# Side-chain preferences of a minibinder against a DUF1330 protein

A leucine projects from a helix of the target, a bacterial DUF1330 domain-containing protein, into a site lined with small alanines, charged residues and neighboring strands. The starting 77-residue minibinder covers this site with helices 2 and 3 and their adjoining loops.

Target sequence: MPAYLIVTATIADREAFLAGYAARAASLVEKFGGKYLMRTPGAVLLEGDFGDGGSVVISEWPSREAALNFWNSPEYGEARALRQGVAHCQVLLIEAPAIGG

Starting binder sequence: SAELEKEVSDEAFEEFIEEAKRLGFSESELNAYADIYRAYGFNTIRDLKRLLKYLEKKGQKAGAELAELLIEVVRAQ

Predicted structure:
Amino acid sequence: MPAYLIVTATIADREAFLAGYAARAASLVEKFGGKYLMRTPGAVLLEGDFGDGGSVVISEWPSREAALNFWNSPEYGEARALRQGVAHCQVLLIEAPAIGG
Amino acid sequence: SAELEKEVSDEAFEEFIEEAKRLGFSESELNAYADIYRAYGFNTIRDLKRLLKYLEKKGQKAGAELAELLIEVVRAQ
């Protein structure tokens, strides 16, 4: 069953976020067998405490185990540290039938 | 100043990706840099010039070259 990482990111320092975290994270997603379905700015908050005007990232994974292998990897831990103080992220992991076709 | 506010159109972005491939940038370099410029709000020449300076300062050569290429493609449109 596929798994999905669903991320909102409110970015305080776009250059540092891209060059530090985002570029490395994109390489690691590819390395660990994930695939981006979307990476898009301009989220509109309709209700709740989700980021308003932030970016939304959805990646698809062959399994929850594959997504957690990425998330728990030392390499990703290093990359994730680079977004501290640079962005506020909320991250969900779900298992669901394929949504992208 | 009007140039600085010129936006990255879908057409310019598609041309930029095609040109980057012709110039020999790898799929990994495109995935790490080119594909995410617009995802994180680098939508104008002003944005891309700020990013270019930052990438150069950090020694991220492939990212800096790609940002510069996108600026050139947008200017040509």
């Amino acid at each position: 069953m596929p798994a999905y990482l669903i991320v909102t990111a409110t970015i305080a320092d776009r250059e540092a976020f891209l060059a530090g975290y985002a570029a490395r994270a994109a390489s690691l997603v590819e390395k660990f067998g994930g695939k981006y379905l979307m990476r898009t700015p301009g989220a509109v908050l309709l209700e709740g405490d989700f980021g308003d005007g932030g970016s939304v990232v959805i990646s698809e994974w062959p399994s929850r185990e594959a997504a957690l292998n990425f998330w728990n990897s030392p390499e990703y831990g290093e990359a994730r540290a680079l977004r501290q103080g640079v962005a506020h992220c909320q991250v969900l992991l779900i298992e669901a039938p394929a949504i992208g076709g | 100043s009007a140039e600085l506010e010129k936006e990255v159109s879908d057409e310019a972005f598609e041309e930029f990706i095609e040109e980057a491939k012709r110039l020999g940038f790898s799929e990994s370099e495109l995935n790490a840099y080119a594909d995410i410029y617009r995802a994180y709000g680098f939508n104008t020449i002003r944005d891309l010039k700020r990013l270019l300076k930052y990438l150069e300062k950090k020694g991220q050569k492939a990212g800096a070259e790609l940002a510069e290429l996108l600026i050139e493609v947008v200017r040509a449109q």

All structures and binding effects here are a prediction model's presumably sensible estimates, and none has been measured. Each design is made from, and compared with, the best one so far, called the parent.

## The binder's aromatic side chains

The swap F42E, in the loop after binder helix 2, makes predicted binding far weaker. The parent's Phe42 lies against target Arg14, Glu15 and Leu18, whereas the variant cannot be placed reliably. Glutamate probably removes nonpolar cover from the leucine while bringing a like charge near Glu15.

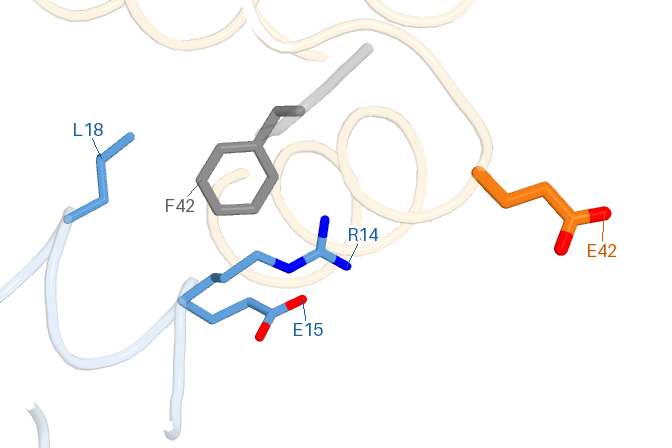
F42E is overlaid on the parent's pose, with the old side chain in gray, the new one in orange, and target Arg14, Glu15 and Leu18 in blue. Only one of the repeated predictions is pictured each time, with dashes for its possible hydrogen bonds; a bond that most other predictions lack is treated as absent in the text.

The design Y37Q+Q60F is expected to be a far weaker binder. In the parent, Tyr37 of helix 2 touches target Leu18, and Gln60, in the loop after helix 3, meets target Ala19 and hydrogen bonds to its backbone. No dependable complex emerges, and the effects of the two swaps cannot be separated.

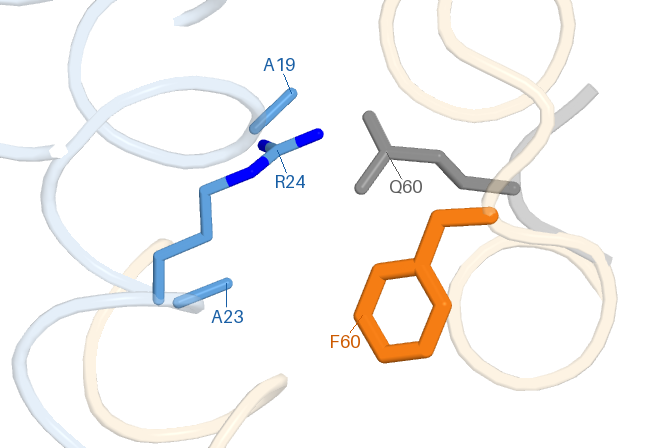
Q60F is overlaid on the parent's pose beside target Ala19, Ala23 and Arg24.

With Y37V+Y54N, predicted binding is much weaker. The binder gives up the ring of Tyr37 at target Leu18 and that of Tyr54, on helix 3, at target Glu15, Ala16 and Ala19. Its placement becomes uncertain, perhaps because too much nonpolar surface disappears at once.

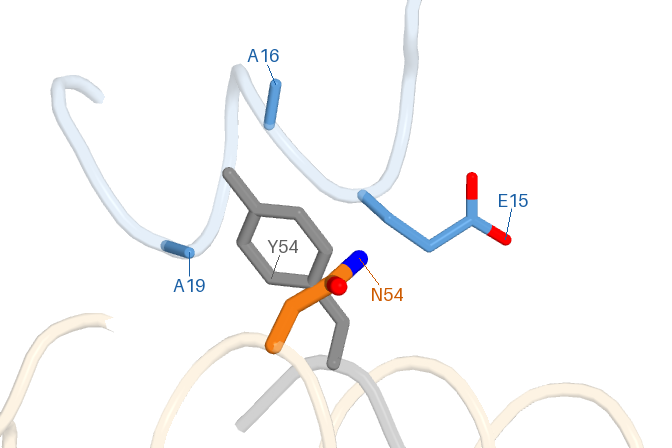
Y54N is shown with target Glu15, Ala16 and Ala19.

Y54V alone is superior by the score and becomes the parent. Val54 touches only target Glu15, while binder Lys58 now reaches target Ala19 and binder Tyr40 loses contact with target Val57. Position 54 evidently needs no ring, and a smaller nonpolar group may let helix 3 settle more comfortably.

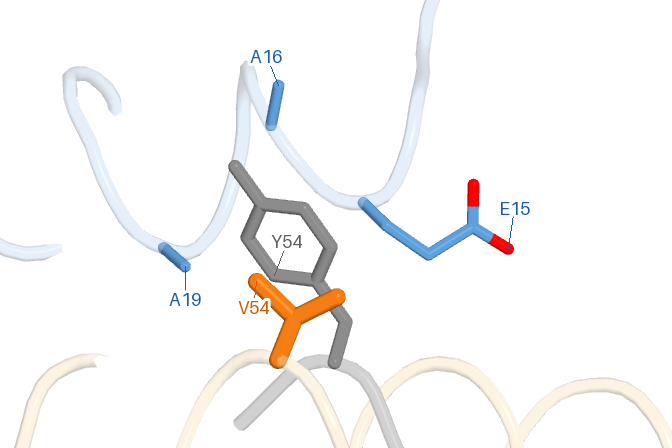
Y54V appears beside target Glu15, Ala16 and Ala19.

## The charged rim and the face of helix 2

D47L, on binder helix 3, gives far weaker predicted binding. Asp47 forms a salt bridge with target Arg14 in the parent, and the leucine variant has no well-defined binding mode. Leucine is similar in size but cannot pair with the arginine's charge, which likely explains the loss.

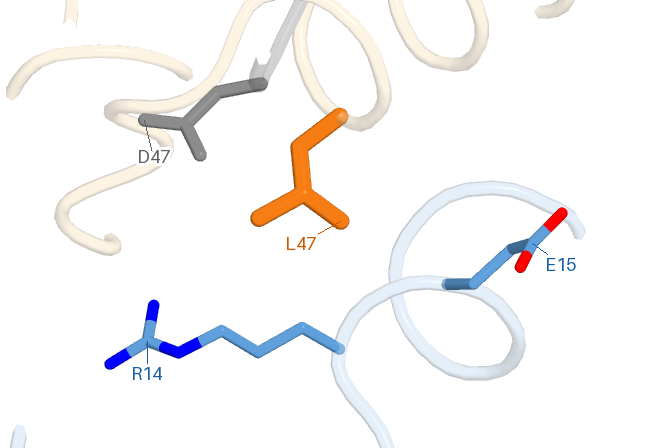
D47L is drawn with target Arg14 and Glu15.

The pair I36P+Q60G is inferior by the score. Ile36, on binder helix 2, spans target Leu18, Ala22 and Arg39, while binder Gln60 holds target Ala19, and the model is unsure of the complex without them. Proline can distort a helix and glycine offers no side chain, so either swap could be responsible.

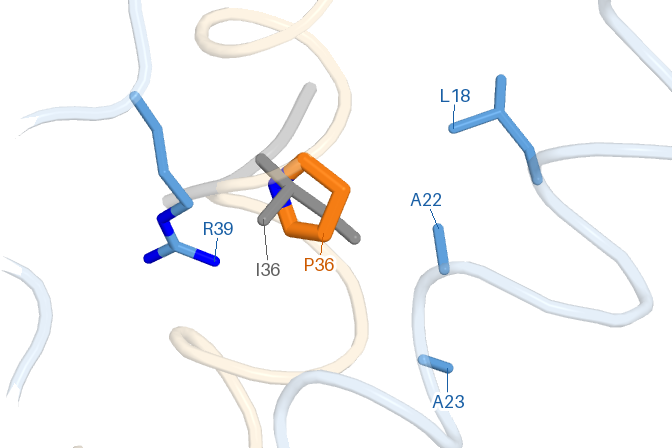
I36P is shown among target Leu18, Ala22, Ala23 and Arg39.

A32Y is expected to make a much weaker binder. Ala32, on binder helix 2, only grazes target Ala23, Ala26 and Ser27, and tyrosine leaves the docking unresolved. A broad, rigid ring may not fit between the two helices.

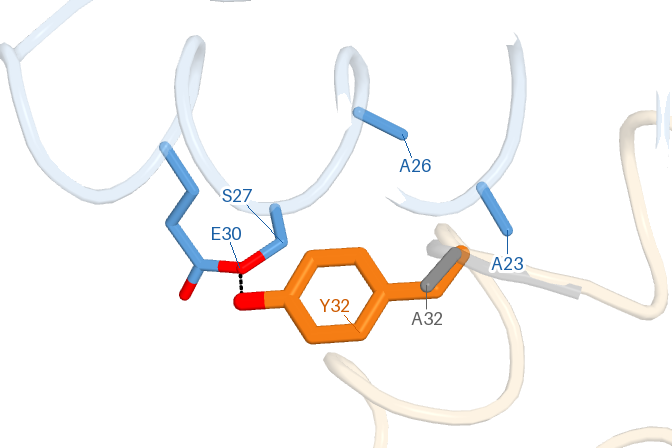
A32Y appears with target Ala23, Ala26, Ser27 and Glu30.

Predicted binding is weaker for S28A+R50E. The parent's Ser28, on helix 2, hydrogen bonds to target Glu30, and its Arg50, on helix 3, rests against target Glu15. The variant lacks a reliable placement, plausibly through loss of the hydroxyl, repulsion between glutamates, or both.

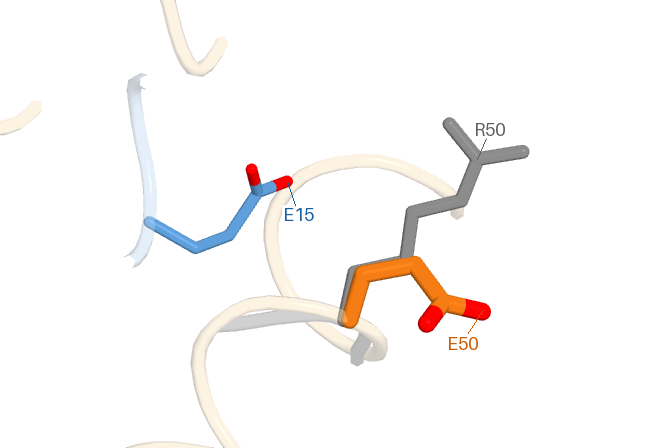
R50E is drawn beside target Glu15.

The design Y40A+K58R is far inferior by the score. Tyr40, on binder helix 2, sits among target Ile11, Phe17, Ala22 and Ser55, where helix meets strands, and Lys58, on helix 3, touches target Ala19. No trustworthy arrangement remains. Emptying the tyrosine's pocket seems a likelier cause than exchanging positive side chains, although neither swap is tested alone.

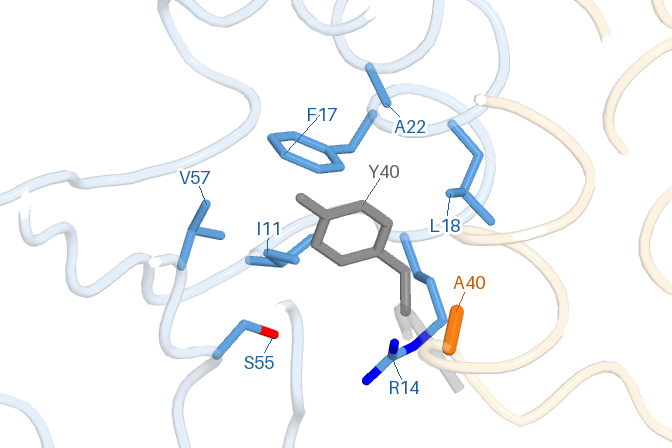
Y40A is shown with target Ile11, Arg14, Phe17, Leu18, Ala22, Ser55 and Val57.

## Along the target helix

L55F+E65R gives weaker predicted binding. On binder helix 3, Leu55 touches target Ala19, and Phe55 keeps that contact while adding target Leu18, which binder Tyr40 now also meets. Binder position 65, on helix 4, makes no lasting contact in either form. The added contacts do not explain the decline.

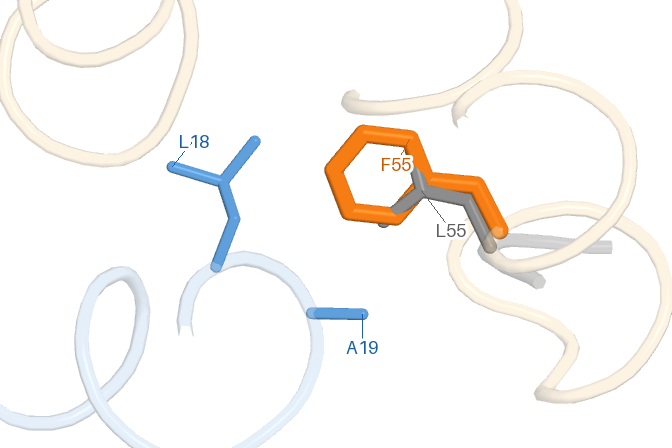
L55F appears next to target Leu18 and Ala19.

A32Q+I36P is expected to be a stronger binder, and both swaps carry forward. Binder Gln32 lies against target Ala26 and Ser27, which alanine only brushes, while Pro36 keeps just Leu18 of isoleucine's target partners. Binder Tyr40 regains target Val57, and binder Asn31 loses its hydrogen bond to the backbone of target Ala26.

Flexible glutamine may fill a space that tyrosine cannot. Because proline is accepted here, the result for I36P+Q60G may reflect the glycine or the absence of Gln32.

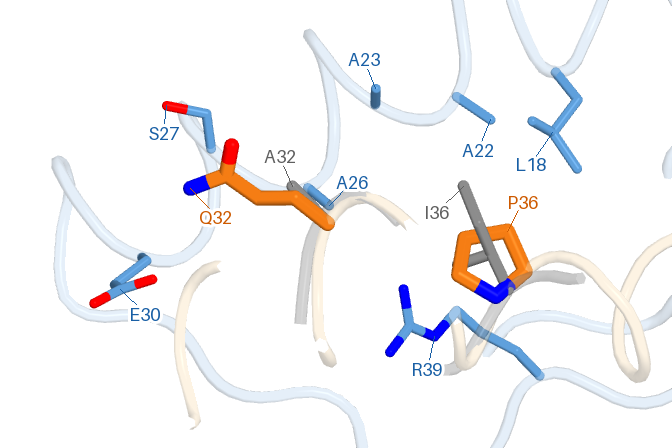
A32Q+I36P is shown with target Leu18, Ala22, Ala23, Ala26, Ser27, Glu30 and Arg39.

With Q60L, predicted binding is stronger, making this design the parent. The binder's loop residue still touches target Ala19 but gives up the hydrogen bond to its backbone. Binder Asn31 and Pro36 gain contacts with target Tyr36 and Arg39, respectively, while binder Gln32 leaves target Ala26. Leucine's nonpolar surface probably suits Ala19 well enough to outweigh the lost bond.

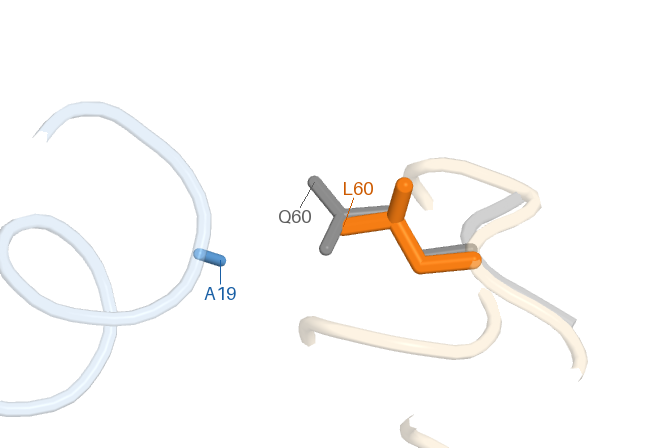
Q60L is drawn beside target Ala19.

## Beside the target strands

A39I+Y40Q, on binder helix 2, is far inferior by the score. The parent's Ala39 touches target Arg39 and hydrogen bonds through its own backbone to target Ser55, while Tyr40 fills the adjacent pocket. The variant's position is uncertain. Isoleucine may crowd this close backbone approach, and glutamine may be a poor substitute for a ring in largely nonpolar surroundings.

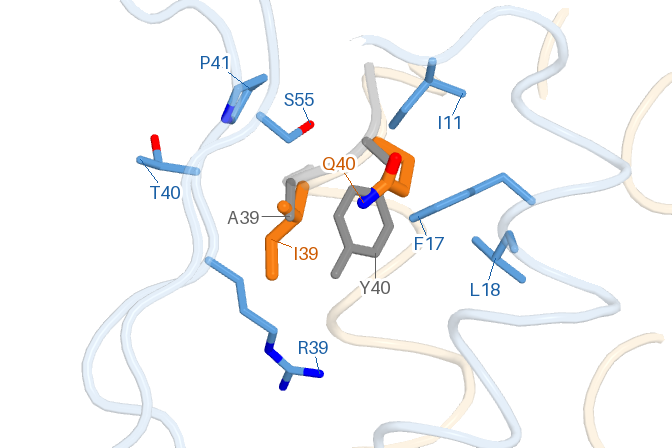
A39I+Y40Q appears with target Ile11, Phe17, Leu18, Arg39, Thr40, Pro41 and Ser55.

D35Y+Y37M, on the same helix, strengthens predicted binding and becomes the parent. Binder Asp35 forms a salt bridge with target Arg39, which Tyr35 only skims, and binder Met37 meets target Leu18 more lightly than Tyr37 does. The contacts of binder Asn31 with target Tyr36 and binder Pro36 with target Arg39 also disappear. These losses leave the improvement unexplained, and neither swap can be credited alone.

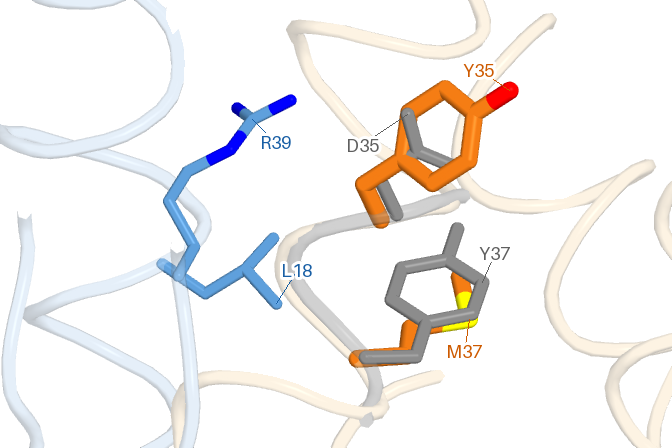
D35Y+Y37M is shown with target Leu18 and Arg39.

The design N31W+Y40F is expected to be a far weaker binder. On binder helix 2, Asn31 hydrogen bonds to target Arg39 through both backbone and side chain, whereas Trp31 leans on target Tyr36 and Met38. Binder Phe40 stays in the pocket and adds target Leu18 and Arg39, but loses target Val57 and the hydrogen bond from its own backbone to target Arg14.

Elsewhere, binder Pro36 and Ala39 gain target Arg39 and Thr40, respectively, while binder Gln32 and Arg50 lose target Ser27 and Glu15. The new packing apparently cannot replace the polar interactions, though either swap could dominate.

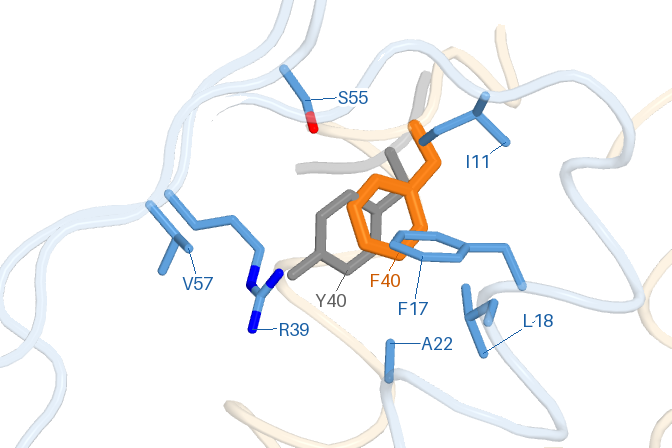
Y40F is drawn among target Ile11, Phe17, Leu18, Ala22, Arg39, Ser55 and Val57.

## The two ends of the helical patch

Y35R+F42L leaves predicted binding about the same. Binder Arg35, like tyrosine, hardly reaches target Arg39, and Leu42 in the loop keeps target Arg14 and Leu18 but drops Glu15. Binder Pro36 trades target Leu18 for Arg39, while binder Tyr40 picks up that leucine. Set against F42E, this suggests that nonpolar character matters more than aromaticity at position 42. The parent is retained.

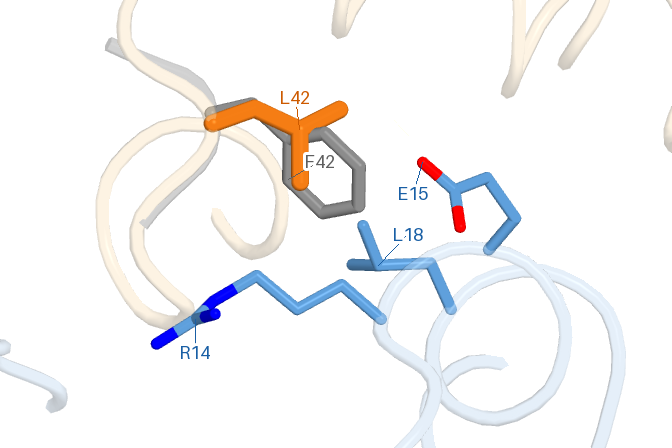
F42L appears with target Arg14, Glu15 and Leu18.

Q32R+V54L is roughly equivalent by the score and is not carried forward. Binder Gln32 touches target Ala23 and Ser27, and Arg32 keeps the former while hydrogen bonding to the latter. Binder Leu54 adds target Ala19 to valine's contact with target Glu15. Both positions seem to allow some variation in length.

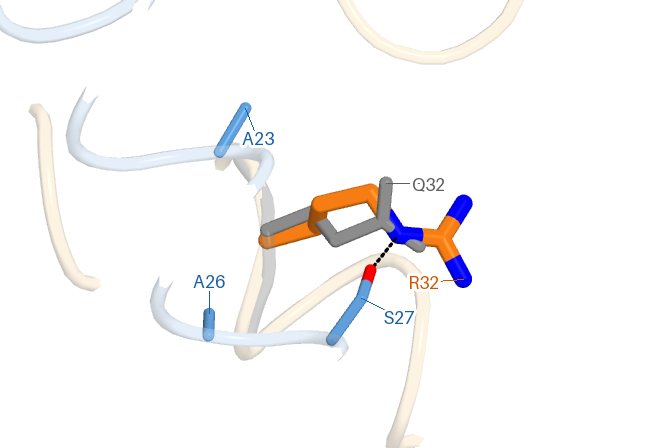
Q32R is shown beside target Ala23, Ala26 and Ser27.

## The whole interface

The best design overall is A32Q+D35Y+I36P+Y37M+Y54V+Q60L. Its interface is modelled with confidence, and its predicted binding is far stronger than that of the starting binder.

Final binder sequence: SAELEKEVSDEAFEEFIEEAKRLGFSESELNQYAYPMRAYGFNTIRDLKRLLKVLEKKGLKAGAELAELLIEVVRAQ

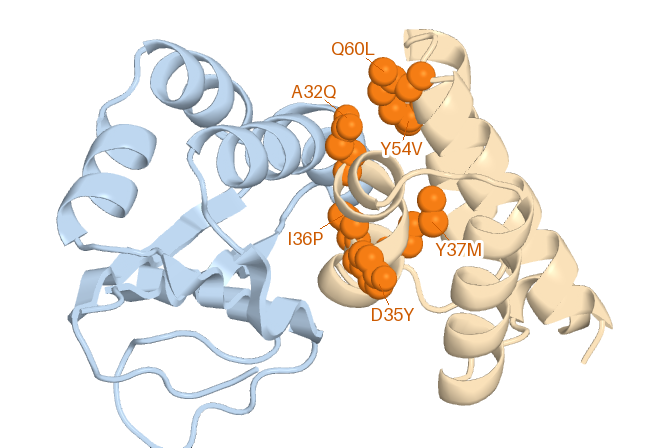
The final complex shows the target in pale blue and the binder in pale orange, with side chains that differ from the start as orange spheres.

The predictions favor nonpolar cover over target Leu18 and Ala19. Binder Pro36, Phe42 and Leu51 surround the leucine, while Leu55, Lys58 and Leu60 meet the alanine. Binder position 42 appears to need a hydrophobic group such as phenylalanine or leucine, position 60 prefers leucine to glutamine, and position 54 prefers valine to tyrosine. Binder Tyr40 fills the pocket beside the target strands and is best kept with its small neighbor Ala39, although their replacements all come from paired swaps.

At the edges, the predictions favor polar partners: binder Ser28 for target Glu30, binder Asn31 for target Arg39, binder Arg50 near target Glu15, and a flexible glutamine or arginine at binder position 32 for target Ser27. Binder Asp47 is strongly preferred to leucine, even though its salt bridge is not among the final modelled contacts. The clearest choices to avoid in the binder are glutamate at 42, leucine at 47 and tyrosine at 32, and added bulk is no assurance of stronger predicted binding merely because it touches more of the target.